Client: The site I want to cover on TrbB from Escherichia coli mixes greasy side chains with charged groups and exposed backbone. How does a nanobody bury the first without leaving the others short of partners?

The target sequence is: RDEIERLWNPQGMATQPAQPAAGTSARTAKPAPRWFRLSNGRQVNLADWKVVLFMQGHCPYCHQFDPVLKQLAQQYGFSVFSYTLDGQGDTAFPEALPVPPDVMQTFFPNIPVATPTTFLVNVNTLEALPLLQGATDAAGFMARVDTVLQMYGGKKGAK

The starting nanobody is: QLQLQESGPGLVKPSETLSLTCTVSGGSVSLLLAVWGWIRQPPGKGLEWIGHIYSSGRTEYNPSLENRVTISVDTSKNQFSLKLSSVTAADTAVYYCARSSILGDPRDPSGYDYRGQGTLVTVSS

Co-folded model of the target and the binder:
């Protein structure tokens, strides 16, 4: 437990948190919508979702995949939060944070860990949906997003 | 819709304990990925992170306040609370309860996208 607190909030991290701007109450406003049309015709707002990436700096598949994910995040307007299992980011995600044990247990209960691994997390409900294990190209990743979000809408409330 | 509401006395005497409660509606305090926090804004100053509590019950506090801060959860009432002991005039501020997640740095006040309206607490004789 104390390890988790140290990992989550390590002393001497390379970057300091940015000071909030004056009038931070305005930052409770929702971000601009990022509408994405699923292959079944439904639209979803990608601003409601965060892609969580588990990666390693010493991971050849991460080096192939992580730039693709970064490009897609910029193109479609979704956000990526990255965790590193070996304490090292990479060129695409130099800011990746060391993963706390509680986070590992939450996302990888009793199963082998692989990198890269991605999840979709709804920023409002905080539900986590498994997205992809392993590397893929841009079309493969977006096809997976399409599939997962279709299943989420059809099964509402899945945990 | 998730909503957070602060409640508690707006006036506290020096040396006493400031006690605030946040009532959560439209969501659960027990949500696994959630982090429940307290932040404050002293007059004319920026936001200051006070502390937060994870779904596990683990807490982290601002080192400058940690000897005086307790944050706790009451799952039966869907509430979490702040106690700040031995207050002085420097503790006068608008206090906000807020939610973030384990997918960020909950010490950064800008990462709390859901928060209450705020309640002014004045420390005065």
């Amino acid at each position: 437990r104390d390890e988790i607190e140290r990992l989550w909030n390590p002393q001497g991290m390379a970057t300091q948190p940015a000071q909030p701007a004056a009038g931070t109450s305005a930052r409770t406003a929702k971000p601009a919508p990022r509408w994405f049309r699923l292959s079944n015709g439904r639209q979803v707002n990608l601003a409601d979702w965060k892609v969580v990436l588990f990666m390693q700096g010493h991971c050849p598949y991460c080096h192939q995949f992580d730039p693709v994910l970064k490009q897609l995040a910029q193109q479609y307007g979704f956000s990526v939060f990255s965790y590193t299992l070996d304490g090292q980011g990479d060129t695409a995600f130099p800011e990746a944070l060391p993963v706390p044990p509680d986070v590992m247990q939450t996302f990888f209960p009793n199963i082998p860990v692989a990198t890269p691994t991605t999840f979709l997390v709804n920023v409002n409900t905080l539900e986590a949906l498994p997205l992809l294990q392993g590397a893929t190209d841009a079309a493969g990743f977006m096809a997976r997003v399409d599939t997962v979000l279709q299943m989420y809408g059809g099964k509402k409330g899945a945990k | 819709q998730l909503q957070l509401q602060e409640s508690g006395p707006g006036l506290v005497k020096p040396s006493e304990t400031l006690s605030l409660t946040c009532t959560v509606s439209g969501g659960s305090v027990s949500l696994l990925l959630a982090v429940w926090g307290w932040i404050r804004q002293p007059p004319g100053k920026g936001l200051e992170w006070i502390g937060h509590i994870y779904s596990s019950g683990r807490t982290e506090y601002n080192p400058s306040l940690e000897n005086r801060v307790t944050i706790s959860v009451d799952t039966s009432k869907n509430q979490f609370s702040l106690k700040l002991s031995s207050v002085t005039a420097a503790d006068t501020a608008v206090y906000y309860c807020a939610r973030s997640s384990i997918l960020g740095d909950p010490r950064d006040p800008s990462g709390y996208d859901y928060r209450g309206q705020g309640t002014l607490v004045t420390v005065s004789s």

Consultant: It has to match shape and polarity together, since a polar group stripped of water needs a replacement hydrogen bond. All the structures and outcomes here are computed predictions, with no experimental check. Numbering is sequential along each chain and follows no antibody scheme. Each trial is compared with the best design so far, the template.

Client: What does the swap I102→V in the binder's CDR3 do?

Consultant: It is predicted to improve binding, and it enters the template. Both isoleucine and valine rest against target V103 and F107 while their backbone hydrogen-bonds to target Y83. The pose shifts, so the shorter branched side chain may let the loop settle better, but the unchanged partners leave the cause unclear.

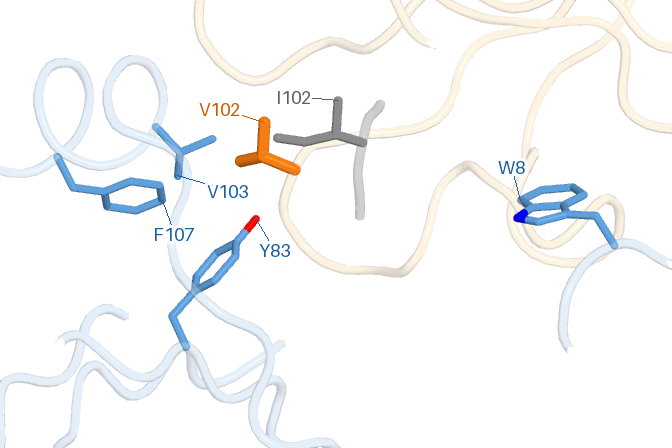
Binder swap I102→V, with the old side chain gray, the new one orange, and target W8, Y83, V103 and F107 blue. Here and below, any dashes link polar atoms that lie close in one sampled model; the text counts only contacts that most of the models share.

Client: And R107→W together with Y112→Q, both in CDR3?

Consultant: Predicted binding is about the same, so the template stays. The binder adopts a different pose. Where the arginine lies against target W8, the tryptophan meets target A29, K30 and P31. Binder Y112 has a backbone hydrogen bond to target T28, whereas the glutamine finds no steady partner. Gains and losses may cancel, though neither swap can be judged separately.

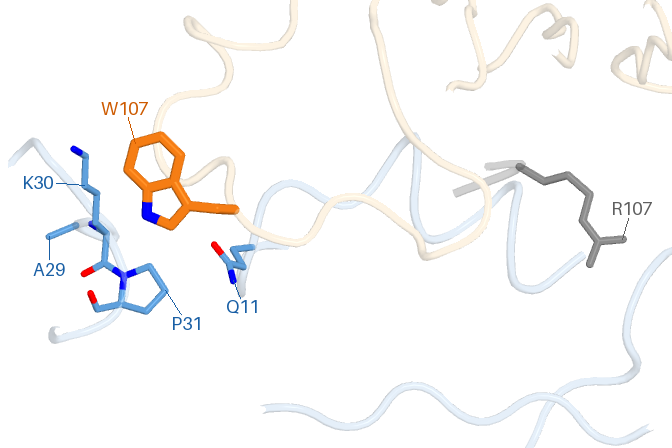
R107→W near target Q11, A29, K30 and P31, with the old binder overlaid on the new pose.

Client: What about G104→P in the same loop?

Consultant: Affinity is expected to fall sharply, and glycine is kept. It only grazes target K50 and F81, yet with proline the binder cannot be placed with confidence. Proline restricts the backbone and removes its amide hydrogen, so the loop may need a shape or a closeness of fit that glycine allows.

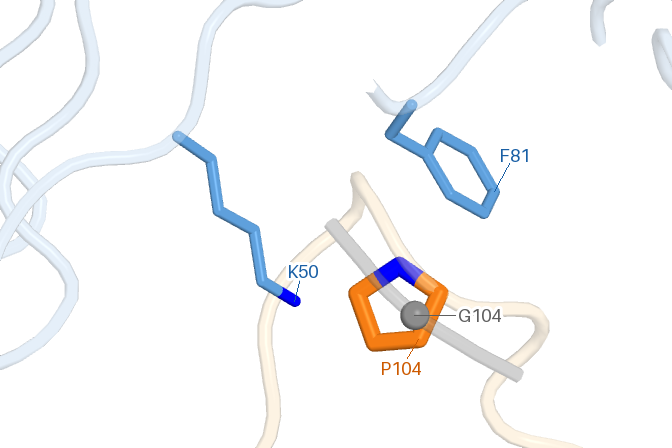
G104→P beside target K50 and F81.

Client: How does L31→H in CDR1 fare?

Consultant: This swap is expected to enhance affinity and is carried forward. Leucine touches target L126; histidine keeps that contact and adds a hydrogen bond to the backbone of target T125. As the pose shifts, binder L103 trades target V52 for V123 and L126. A polar ring seems suited to a spot where backbone borders a greasy side chain, though the gain could also come from the repositioning.

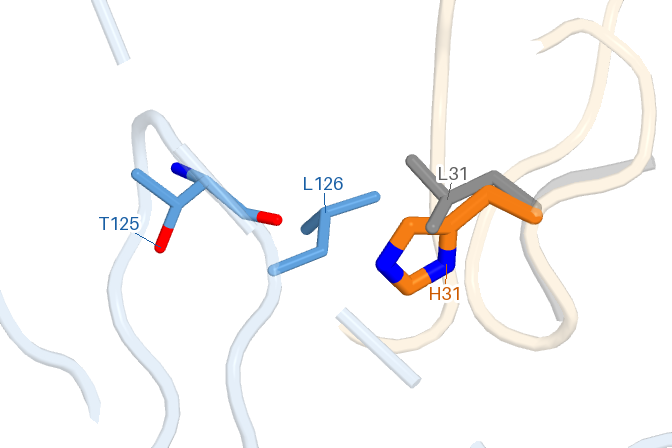
L31→H beside target T125 and L126.

Client: Suppose Y54→H in CDR2 comes with D113→I in CDR3.

Consultant: The pair leaves predicted binding essentially unchanged, and neither is adopted. Tyrosine leans on target D102, and histidine adds a hydrogen bond to it. Isoleucine retains the aspartate's backbone pairing with target T28 and also reaches target R27. But in the shifted pose, binder H31 loses its bond to target T125 and binder V102 leaves target F107, which may offset the additions.

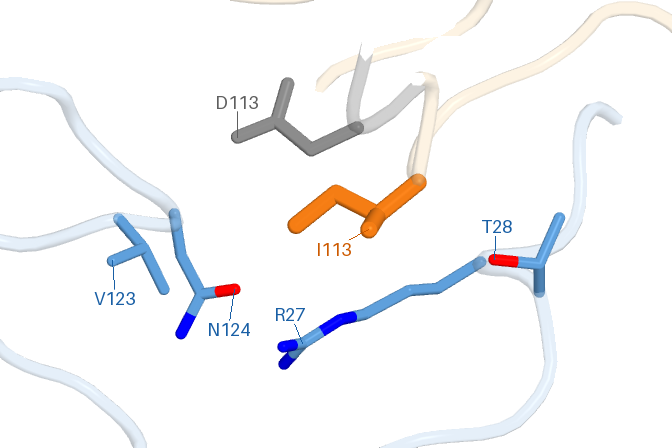
D113→I among target R27, T28, V123 and N124.

Client: What happens with R58→M in CDR2?

Consultant: It is predicted to impair binding, so arginine stays. Binder R58 forms a salt bridge with target D102 and lies against target P101. Methionine still touches that aspartate but offers no charge to complement it. Replacing an ion pair with a nonpolar neighbour is the likely cost.

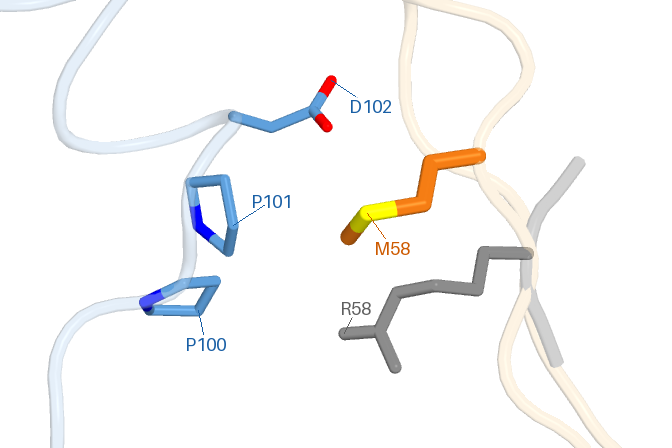
R58→M beside target P100, P101 and D102.

Client: Back in CDR1, what about H31→I?

Consultant: Expected affinity hardly moves, and the template keeps histidine. Isoleucine holds the contact with target L126 in a shifted pose but gives up the hydrogen bond to target T125. That bond therefore looks dispensable, and it cannot by itself explain histidine's advantage over leucine. The local contacts do not reveal why isoleucine serves equally well.

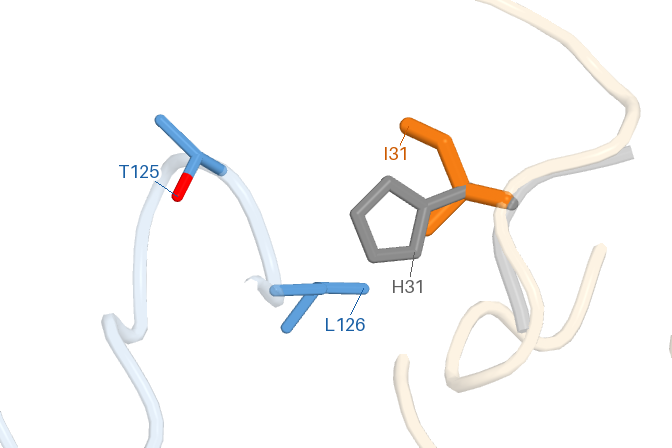
H31→I beside target T125 and L126, with the old binder overlaid on the new pose.

Client: And L103→I in CDR3?

Consultant: That is expected to reduce affinity, so it is dropped. Both isomers make a backbone hydrogen bond to target K50 and touch target K50 and V121. Leucine also reaches target V123 and L126, while isoleucine meets target V52 instead, and the pose shifts. Branching next to the backbone may fit this hydrophobic strand surface less comfortably.

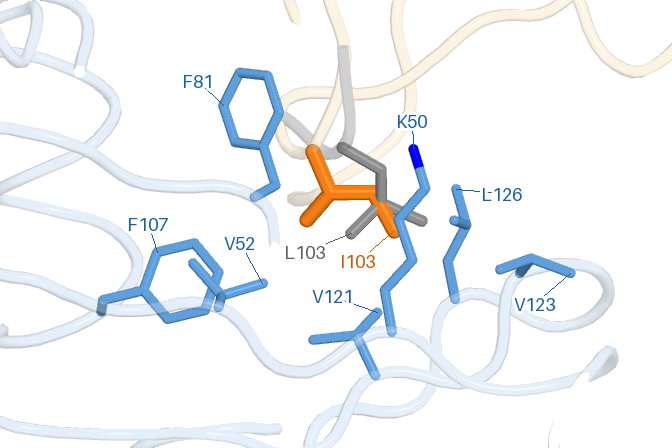
L103→I among target K50, V52, F81, F107, V121, V123 and L126.

Client: How does Y114→W, at the end of CDR3, compare?

Consultant: No real change in binding is predicted, and tyrosine remains. It lies along target R27 and hydrogen-bonds to target N124. Tryptophan loses that bond but spreads over target A26 as well as R27, so its broader ring may repay the lost polar contact.

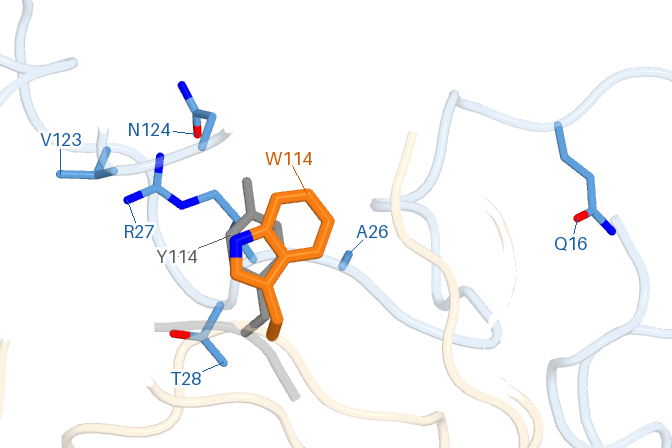
Y114→W among target Q16, A26, R27, T28, V123 and N124.

Client: What comes of S56→N in CDR2 with L103→A in CDR3?

Consultant: Together they are predicted to improve binding, and both join the template. Asparagine hydrogen-bonds to target D102, as serine does. Alanine keeps only target V121 from among the leucine's partners. The pose shifts, and binder D113 gains a salt bridge with target K50 and a contact with target V123. Removing bulk may allow that new seating, although this trial alone cannot divide the credit.

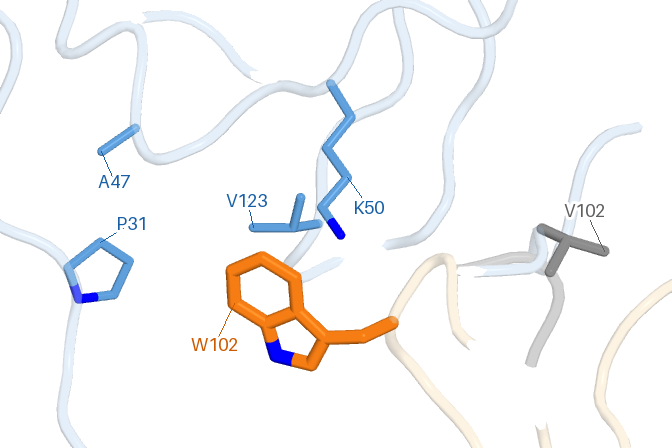
L103→A near target K50, V52, F81 and V121, with the old binder overlaid on the new pose.

Client: What about A34→W in CDR1 with V102→W in CDR3, a trial that precedes that pair and starts from the template still carrying binder S56 and L103?

Consultant: A large loss of affinity is predicted against that template, and neither swap is kept. Binder A34 only brushes target L126, while binder V102 sits against target V103 and F107. With both tryptophans, no reliable pose emerges. Crowding is plausible, but either ring, or both, could be responsible.

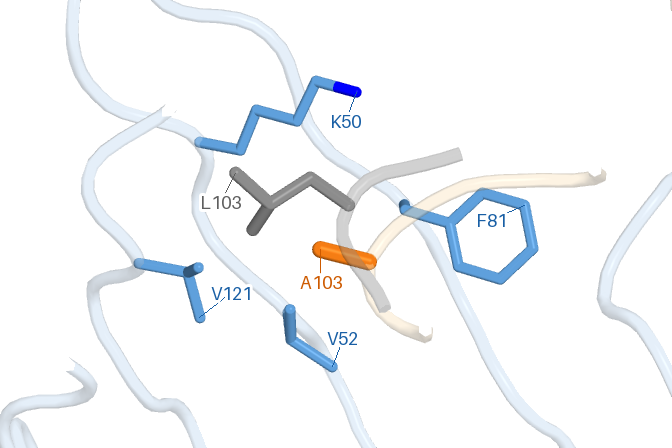
V102→W near target P31, A47, K50 and V123, with the old binder overlaid on the new pose.

Client: On the template carrying binder N56 and A103, what does A103→F do?

Consultant: It is predicted to impair binding severely, so alanine stays. Beyond target V121, the ring reaches target K50, V52, F81, Y83 and F107. However, the pose shifts, and binder N56 and R58 lose their hydrogen bond and salt bridge to target D102. Filling this patch appears to cost more elsewhere than it earns locally.

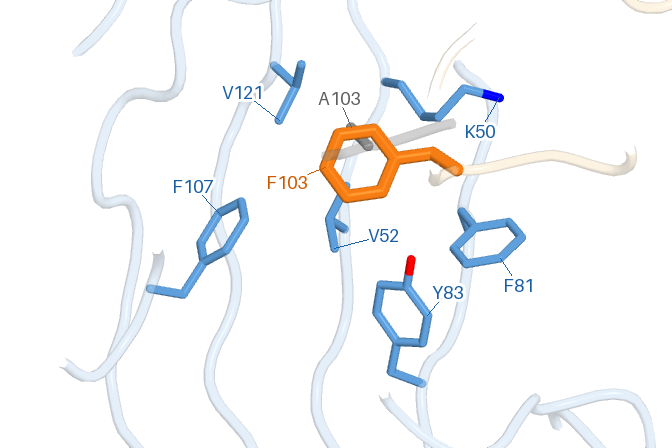
A103→F among target K50, V52, F81, Y83, F107 and V121.

Client: And G104→L next door?

Consultant: Expected affinity drops steeply, and the template is unchanged. Glycine just skims target F81 and Y83, whereas leucine presses against target K50. The binder moves, breaking the backbone bonds from its Y112 and D113 to target T28 and the bond from its N56 to target D102. Taken with proline, this suggests that the position needs glycine's small size or backbone freedom.

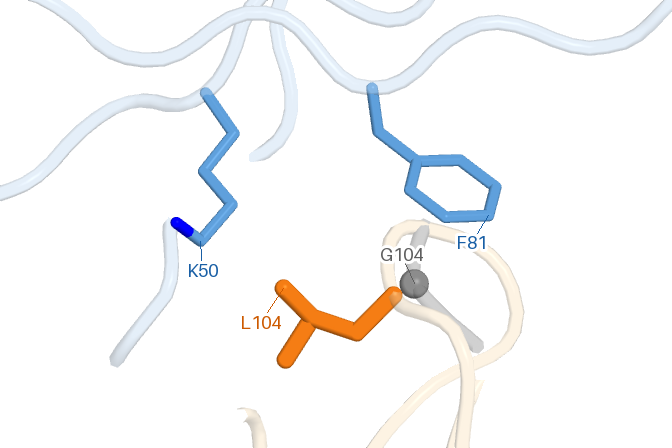
G104→L beside target K50 and F81, with the old binder overlaid on the new pose.

Client: What if A103→L restores the leucine while binder N56 stays?

Consultant: That swap is expected to reduce affinity greatly and is not adopted. Leucine adds target V52, F81 and F107 to the V121 contact, but the pose shifts and binder N56 and R58 again lose their bonds to target D102. Because this trial isolates binder position 103, it points to alanine as the source of the earlier paired gain.

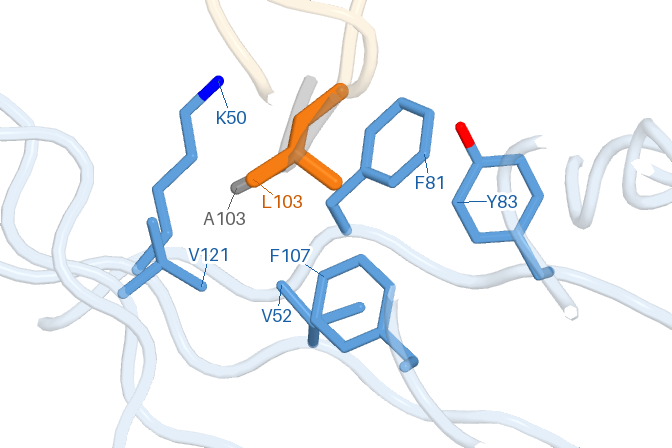
A103→L among target K50, V52, F81, Y83, F107 and V121.

Client: Which design comes out best overall?

Consultant: The one carrying L31→H, S56→N, I102→V and L103→A. It is predicted to bind far better than the start, with a confidently modelled interface.

Its sequence is: QLQLQESGPGLVKPSETLSLTCTVSGGSVSHLLAVWGWIRQPPGKGLEWIGHIYSNGRTEYNPSLENRVTISVDTSKNQFSLKLSSVTAADTAVYYCARSSVAGDPRDPSGYDYRGQGTLVTVSS

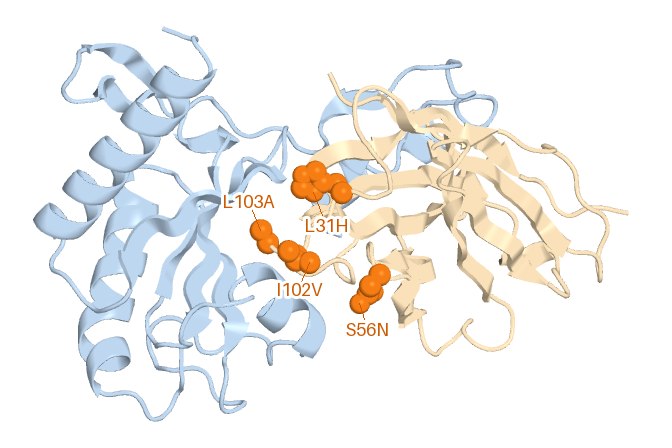
The whole final complex, with the target pale blue, the binder pale orange and the side chains that differ from the start as orange spheres.

Client: So what does this target want from a binder?

Consultant: The predictions favor a compact stretch of CDR3 against the hydrophobic patch: valine at binder position 102 to meet target V103 and F107, alanine at 103 against target V121, and glycine at 104. Target L126 is covered by binder L33, R99, S101 and position 31, where histidine or isoleucine serves.

Around that patch, they favor polar partners. Binder R58 supplies a positive charge for target D102, with binder N56 hydrogen-bonding alongside. Binder R99 bonds to the backbone of target V123 and N124. Binder D113 pairs with target K50 and the backbone of target T28, and either tyrosine or tryptophan at binder position 114 lies along target R27.

They disfavor replacing the charge at binder position 58 with methionine, bulky residues at 103, proline or leucine at 104, and tryptophans at 34 and 102 together. Extra hydrophobic contact is a poor trade in these predictions when it pulls the surrounding polar bonds apart.